Client: The target is ribonuclease VapC from Thermoprotei.

Target sequence: MTSYTEKVVIDTSYFVAYLNKRDRHHAEALKLSKVLENYHPYITDHILDELVTYFSYRVDRRHAASVAEAILKKIDEGGLDIVLADREILTQALTYLKKYDRDLSFTDCITLATMDQLATSHILTFDSDFDNVTLLKTRKRVVNIRWLY

Starting nanobody: QVQLVESGGGLVQAGGSLRLSCAASGRDISLGATGWFRQAQGKEREFVATIKLVDDTTYYTNSVKGRFTISRDDATNTVYLQMNSLKPEDTAIYYCAAELLPFSKGHIREASANYWGQGTQVTVSS

Co-folded model of the target and the binder:
Amino acid sequence: MTSYTEKVVIDTSYFVAYLNKRDRHHAEALKLSKVLENYHPYITDHILDELVTYFSYRVDRRHAASVAEAILKKIDEGGLDIVLADREILTQALTYLKKYDRDLSFTDCITLATMDQLATSHILTFDSDFDNVTLLKTRKRVVNIRWLY
Amino acid sequence: QVQLVESGGGLVQAGGSLRLSCAASGRDISLGATGWFRQAQGKEREFVATIKLVDDTTYYTNSVKGRFTISRDDATNTVYLQMNSLKPEDTAIYYCAAELLPFSKGHIREASANYWGQGTQVTVSS
């Protein structure tokens, strides 16, 4: 019997909070890791890029590589999926960039376009810039699972 | 870079006790799960115990339940394995292992570990 598991896109801020015990959201990120067990988690290649960059500057390049390798290992094991930004995702991300005149980065727009492709409204983020965003393709309001638990 | 350093191994008589320590060095980086594996001479490395960061949930292989206790001290970034009622069959090299990311269910698996210590020998004489 096949059960449906809701998809969630996880952004950079969650991983930073989880992996850095001094992050102001660390305790919350730990609690949310339990919640994530109820979801099918996704990242984008742009989120992986941001993580490597963040840890390269905040720790060192060897640690940043270790984080990336751990993510790739989890993907190989089926515990996390990655969506690579193709032309369709990039084009849709540009539509978000043009429509929302606010502090959404291009990586955030890639995340929204990826959520459209996955047909999910669920995100896990500590970034309030996703508050009050409506997905353009599905017309669903973005739901940050941070607030559901 | 995270390094795991084990200590506390040694020679002990059957029925005795030892406490192994696994200190994680590096910046203030959390590990999603930490645990112990062991490898007896001529055998495959096997799971011993896991502790999860999120809620301190513990897992043990059946042969050590009731005798071994895994615990952690967040302030020192150290995980302990208290080994009581030791038997000659507990003789092995004990390895600390850690999994970085949060998405694993159950105990840490050898294939999932992102960091390994170099091992510490435990020898239980009859």

Consultant: Every structure and outcome discussed here is a computational prediction, not a measurement.

Client: Numbering sequentially along each chain, what does the binder replacement Val54 to Met in CDR2 do?

Consultant: By the model, the design is about as likely to bind, so the starting nanobody remains the incumbent. Valine rests against target Leu30, whereas the longer methionine reaches target Ser33 and Lys34. It looks like an even trade.

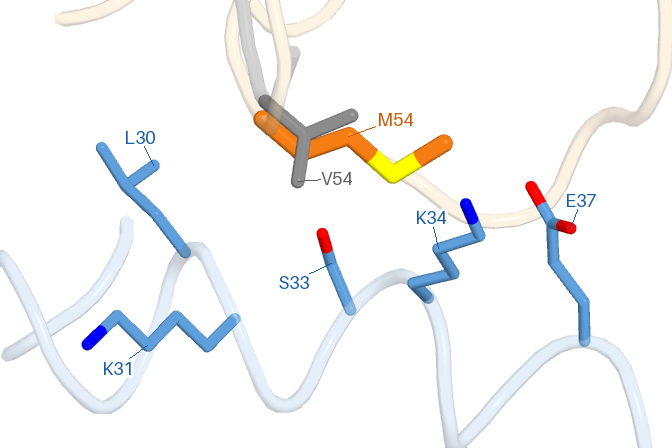
Val54 to Met near target Leu30, Ser33 and Lys34, with the old side chain gray, the new one orange and target residues blue. Dashes in these pictures mark polar contacts in a single prediction; the discussion ignores those that don't recur across predictions.

Client: What about Ser104 to Tyr in CDR3?

Consultant: That makes binding more likely in the model, and Tyr104 is kept. Serine's hydrogen bond to target Lys74 disappears, and the tyrosine only grazes target Glu37 and Lys74, so its own contacts explain little. The benefit may come from the loop settling differently: binder Leu101 and Phe103 now both meet target Tyr18, and the Leu101 backbone hydrogen-bonds to target Lys74.

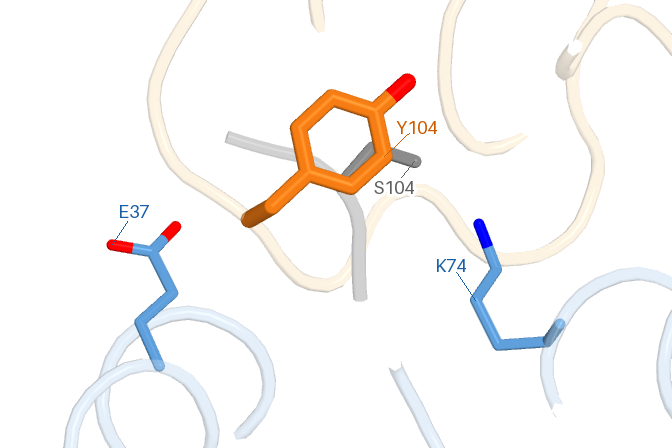
Ser104 to Tyr beside target Glu37 and Lys74.

Client: And Ser30 to Glu in CDR1, with Ser112 to Glu in CDR3?

Consultant: The model finds this pair less likely to bind, so it is dropped. Glu30 forms a salt bridge with target Lys21, and Glu112 another with target Lys74. But where Ser112 hydrogen-bonds to target Glu77, Glu112 puts two negative charges together. That repulsion may outweigh the bridges, though neither replacement is tested alone.

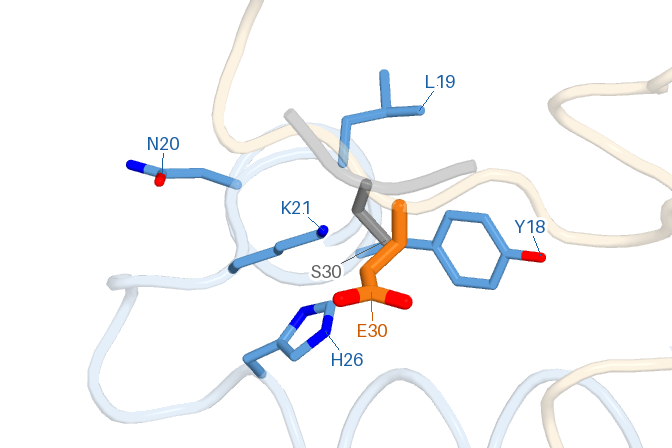
Ser30 to Glu near target Leu19, Lys21 and His26.

Client: How do Ile29 to Leu in CDR1 and Phe103 to Leu in CDR3 fare?

Consultant: Binding is predicted to be less likely, and the incumbent stays. Leu29 keeps the contact with target His63 and adds target Leu19. Phe103 nestles among target Tyr14, Phe15, Tyr18, Ser33 and Leu36, while leucine merely brushes Leu36, Glu37 and Lys74. Losing the ring from that aromatic cluster is the likelier cause.

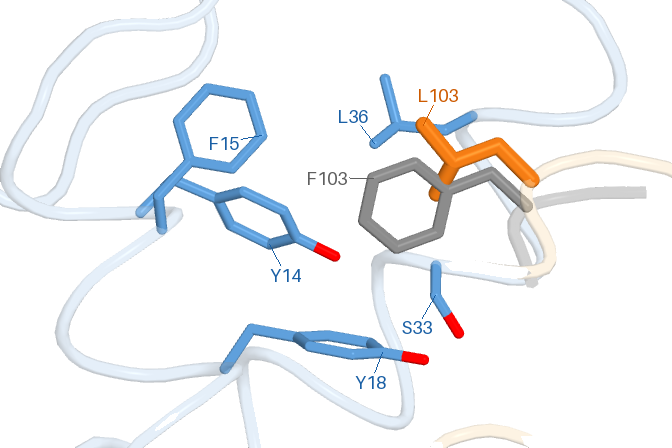
Phe103 to Leu among target Tyr14, Phe15, Tyr18, Ser33 and Leu36.

Client: Suppose Ile29 to Leu comes with Tyr115 to Phe in CDR3 instead?

Consultant: Then the modelled likelihood of binding is essentially unchanged, and neither is adopted. Leu29 touches target Leu19 and Phe55 as well as His63, and Phe115 settles against target Ser66, which tyrosine hardly reaches. Since Leu29 seems tolerated, the previous setback points more firmly to binder position 103.

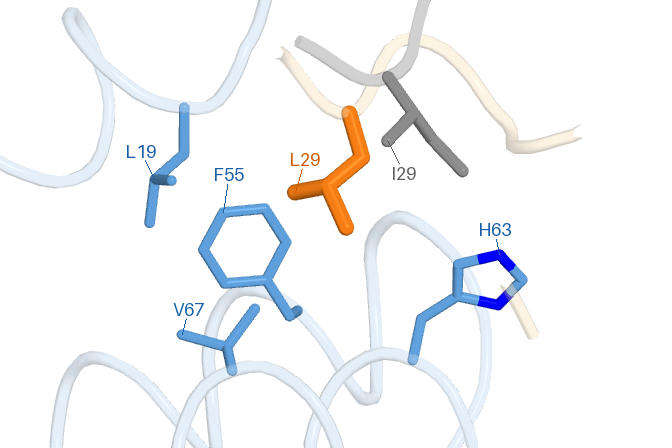
Ile29 to Leu near target Leu19, Phe55 and His63.

Client: What follows from Gly32 to Tyr in CDR1 and Glu99 to Asn in CDR3?

Consultant: The design is far less likely to bind, by the model, and is discarded. In the incumbent, Gly32 lies just within reach of target Tyr18, and Glu99 forms a salt bridge with target Lys74. The variant cannot be placed reliably on the target, so crowding by the new ring and loss of the charge pair are only possible explanations.

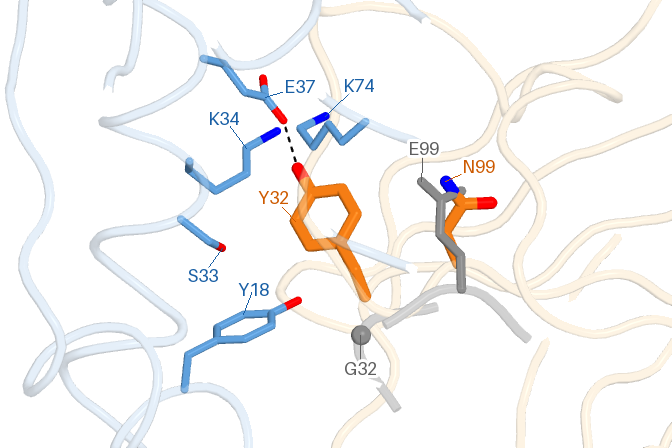
Gly32 to Tyr and Glu99 to Asn, with target Tyr18 and Lys74.

Client: This round pairs Asp28 to Phe in CDR1 with Leu101 to Phe in CDR3. What happens?

Consultant: The result is more likely to bind, according to the model, and becomes the incumbent. Position 28 gives up a salt bridge with target Arg22 and a backbone hydrogen bond with Lys21 to lie against target Asn20, Phe55, Arg58 and Val59. Phe101 retains leucine's contacts with target Phe15, Tyr18 and Leu19 and extends to Ala70 and Ile71. Both rings plausibly bury more nonpolar surface, but the credit cannot be divided.

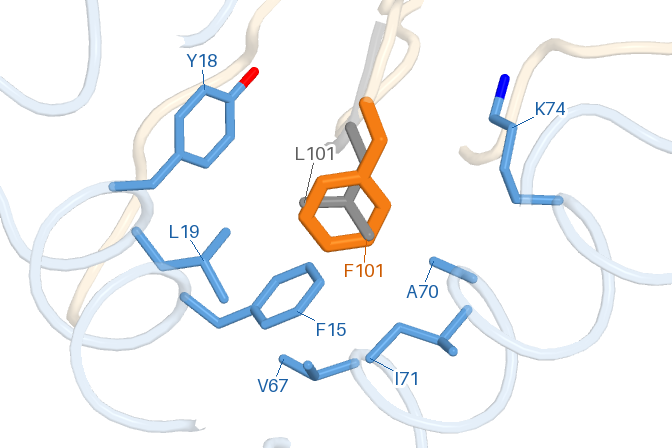
Leu101 to Phe among target Phe15, Tyr18, Leu19, Ala70 and Ile71.

Client: What of Gly32 to Ala with Glu99 to Pro?

Consultant: Predicted binding becomes far less likely, so the incumbent stands. Again there is no trustworthy placement from which to read contacts. Proline cannot replace the salt bridge to target Lys74 and restricts the backbone, while even alanine may not fit where glycine does. Either could be responsible.

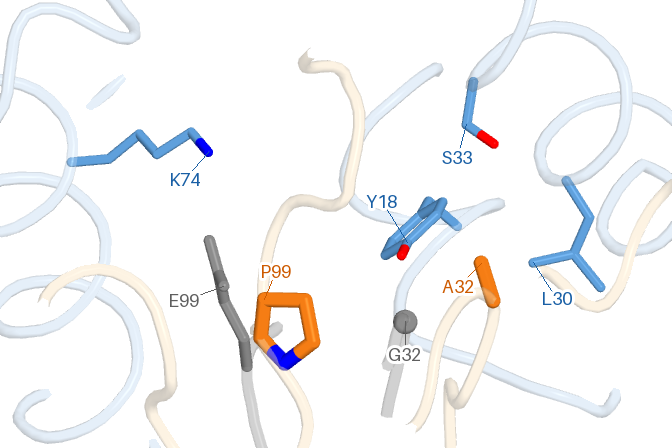
Gly32 to Ala and Glu99 to Pro, with target Tyr18 and Lys74.

Client: And Tyr104 to Arg with Lys105 to Pro, both in CDR3?

Consultant: The model rates it no more or less likely to bind, and neither is carried forward. Arg104 exchanges tyrosine's light contacts for a place near the similarly charged target Lys74. Pro105 rests on target Glu37, which lysine only skims. These positions may be tolerant, or the effects may cancel.

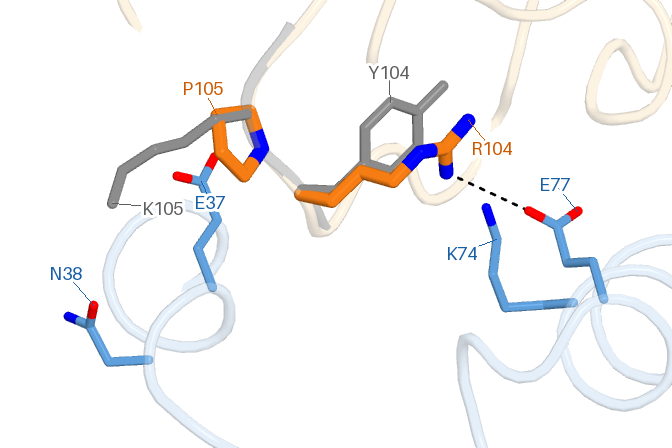
Tyr104 to Arg and Lys105 to Pro near target Glu37 and Lys74.

Client: How about Glu99 to Tyr with Phe103 to Leu?

Consultant: That design is less likely to bind in the model and is set aside. Tyr99 loses the salt bridge to target Lys74 and finds no stable partner. Leu103 touches target Glu37 in place of the ring's contacts with target Tyr18, Ser33 and Leu36. Both losses could contribute.

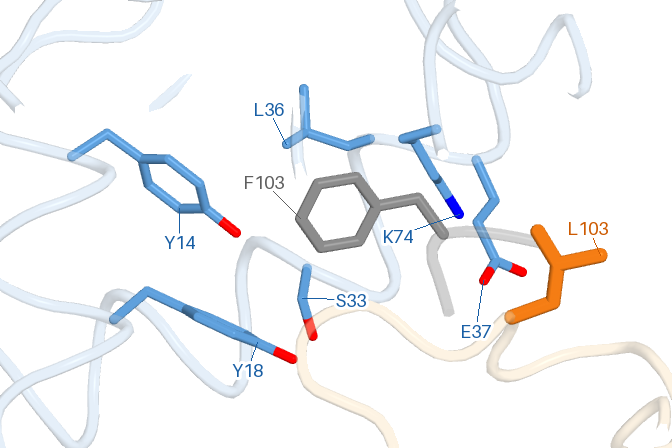
Phe103 to Leu near target Tyr18, Ser33, Leu36 and Glu37.

Client: In CDR1, what do Phe28 to Ile and Ile29 to Leu give?

Consultant: Binding is about equally likely, by the model, so the incumbent is retained. Of phenylalanine's partners, Ile28 keeps only target Val59. Meanwhile, position 29 goes from glancing contacts to sitting against target Leu19, Phe55, His63 and Val67. One neighbor seems to make up what the other surrenders.

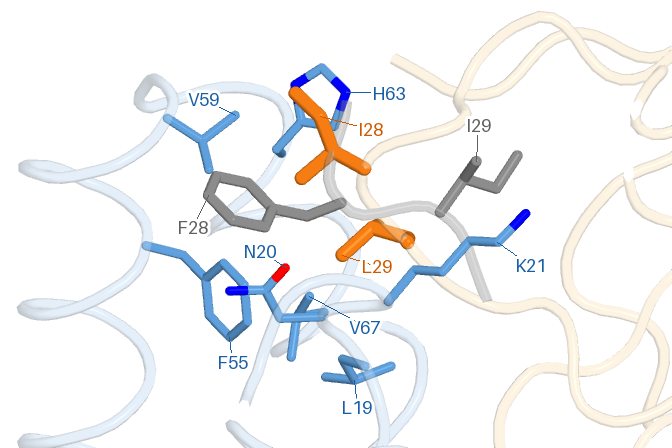
Phe28 to Ile and Ile29 to Leu near target Leu19, Phe55, Val59 and His63.

Client: What about Ser112 to Asp and Asn114 to Val in CDR3?

Consultant: They leave the nanobody far less likely to bind, as modelled, and both are dropped. Asp112 gains a salt bridge with target Lys73 but replaces the hydrogen bond to target Glu77 with a like-charge encounter. Val114 loses asparagine's contact with target Ala70 and scarcely reaches Ser66. Both acids tried at binder position 112 accompany setbacks, which suggests repulsion without isolating it.

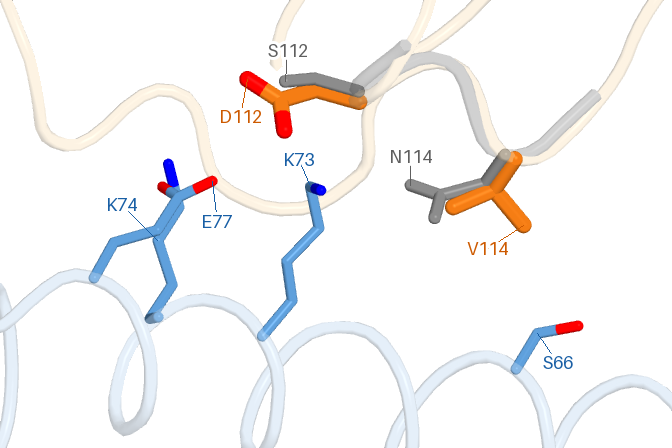
Ser112 to Asp and Asn114 to Val near target Ser66, Lys73 and Glu77, with the old binder laid onto the new pose.

Client: And Val54 to Ser with Thr57 to Ser in CDR2?

Consultant: The model makes this version more likely to bind, and both serines join the incumbent. Position 54 shifts from target Leu30 to Lys34, while position 57 has no lasting contact either way. Nearby, binder Lys52 gains a salt bridge with target Glu37, and binder Asp55 now leans on target Lys34. Smaller side chains may let the loop fit this charged patch better.

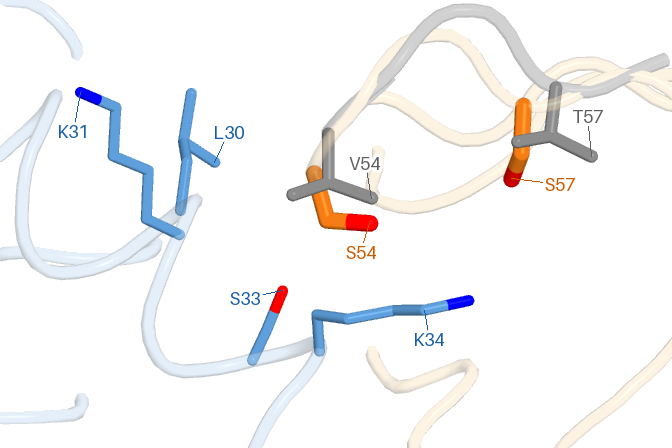
Val54 to Ser and Thr57 to Ser, with target Leu30 and Lys34.

Client: What comes of Phe101 to Leu together with Phe103 to Leu?

Consultant: Binding is far less likely by the prediction, so both rings stay. Leu101 still meets target Phe15, Tyr18 and Leu19 but falls short of Ala70 and Ile71. Leu103 leaves target Tyr18, Ser33 and Leu36 for Lys74. Leucine is hydrophobic too, so size and flat aromatic shape probably matter here.

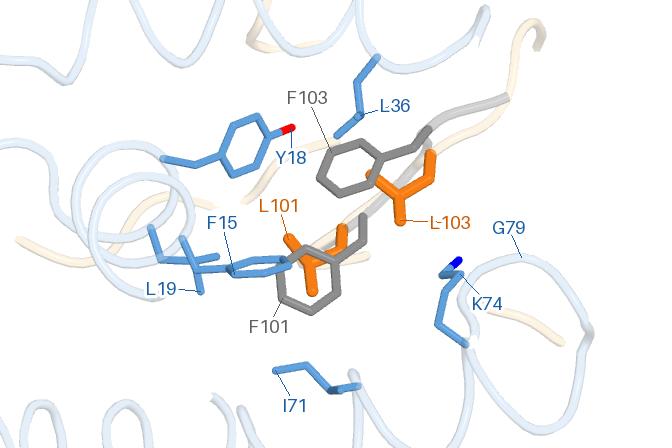
Phe101 to Leu and Phe103 to Leu among target Phe15, Tyr18, Leu36 and Ile71.

Client: How do Ser30 to Ile in CDR1 and Leu100 to Ile in CDR3 compare?

Consultant: With these the design is more likely to bind, by the model, and both are kept. Ile30 trades serine's backbone hydrogen bond with target Leu19 for packing against target Tyr18, Leu19, Lys21 and His26. Ile100 keeps the backbone hydrogen bond to target Tyr18 but loses Ala70. Binder Tyr59 also gains a hydrogen bond to target Lys34. The broader packing of Ile30 is a plausible contributor, though it is not tested separately.

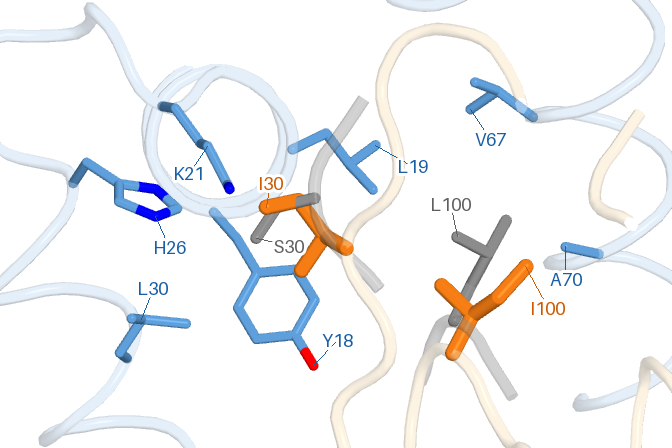
Ser30 to Ile and Leu100 to Ile near target Tyr18, Leu19, His26 and Ala70.

Client: And Ser54 to Val with Asp55 to Gly in CDR2?

Consultant: The modelled design is less likely to bind, and the incumbent holds. Val54 turns from target Lys34 to Leu30 and Lys31. Gly55 has no side chain to continue the salt bridge with target Lys34, and binder Tyr59 loses its hydrogen bond there too. Releasing that lysine probably explains the decline.

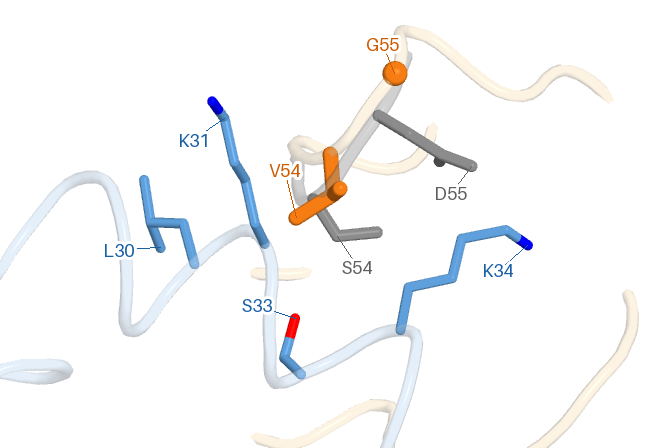
Ser54 to Val and Asp55 to Gly near target Leu30, Lys31 and Lys34.

Client: Which design is best overall?

Consultant: The one carrying Asp28 to Phe, Ser30 to Ile, Val54 to Ser, Thr57 to Ser, Leu100 to Ile, Leu101 to Phe and Ser104 to Tyr. By the model, it is far more likely to bind than the start, and its interface is confidently predicted.

Final nanobody: QVQLVESGGGLVQAGGSLRLSCAASGRFIILGATGWFRQAQGKEREFVATIKLSDDSTYYTNSVKGRFTISRDDATNTVYLQMNSLKPEDTAIYYCAAEIFPFYKGHIREASANYWGQGTQVTVSS

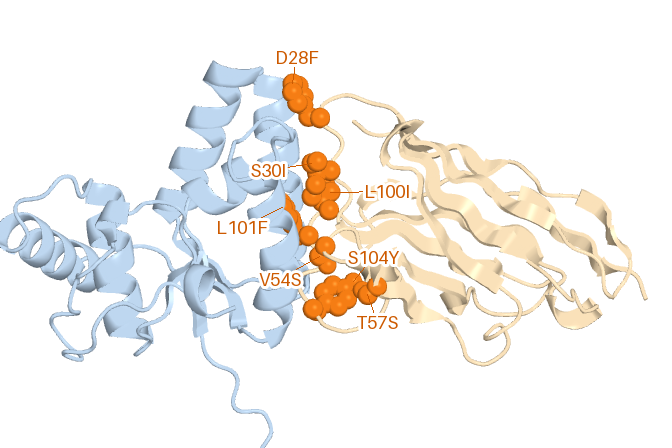
The whole final complex, with the target pale blue, the binder pale orange and side chains that differ from the start as orange spheres.

Client: So what does this target want from a binder?

Consultant: The predictions favor an aromatic center in CDR3, with binder Phe101 spanning target Phe15, Tyr18, Leu19, Ala70 and Ile71, and binder Phe103 against target Tyr18, Ser33 and Leu36. Next to them, tyrosine is preferred to serine at 104, perhaps indirectly. In CDR1, they favor hydrophobic side chains at 28, facing target Val59, and at 30, facing target Tyr18 and Leu19.

Around that center, they favor polar partners for the target's charges. Binder Ser54, Asp55 and Tyr59 gather at target Lys34, binder Lys52 pairs with target Glu37, binder Glu99 pairs with target Lys74, and the neutral binder Ser112 hydrogen-bonds to target Glu77.

They disfavor leucine at binder position 103, an acid at 112, removing Asp55, and replacing Gly32 and Glu99 together. Those warnings all come from paired replacements, so the blame on any single position remains an inference.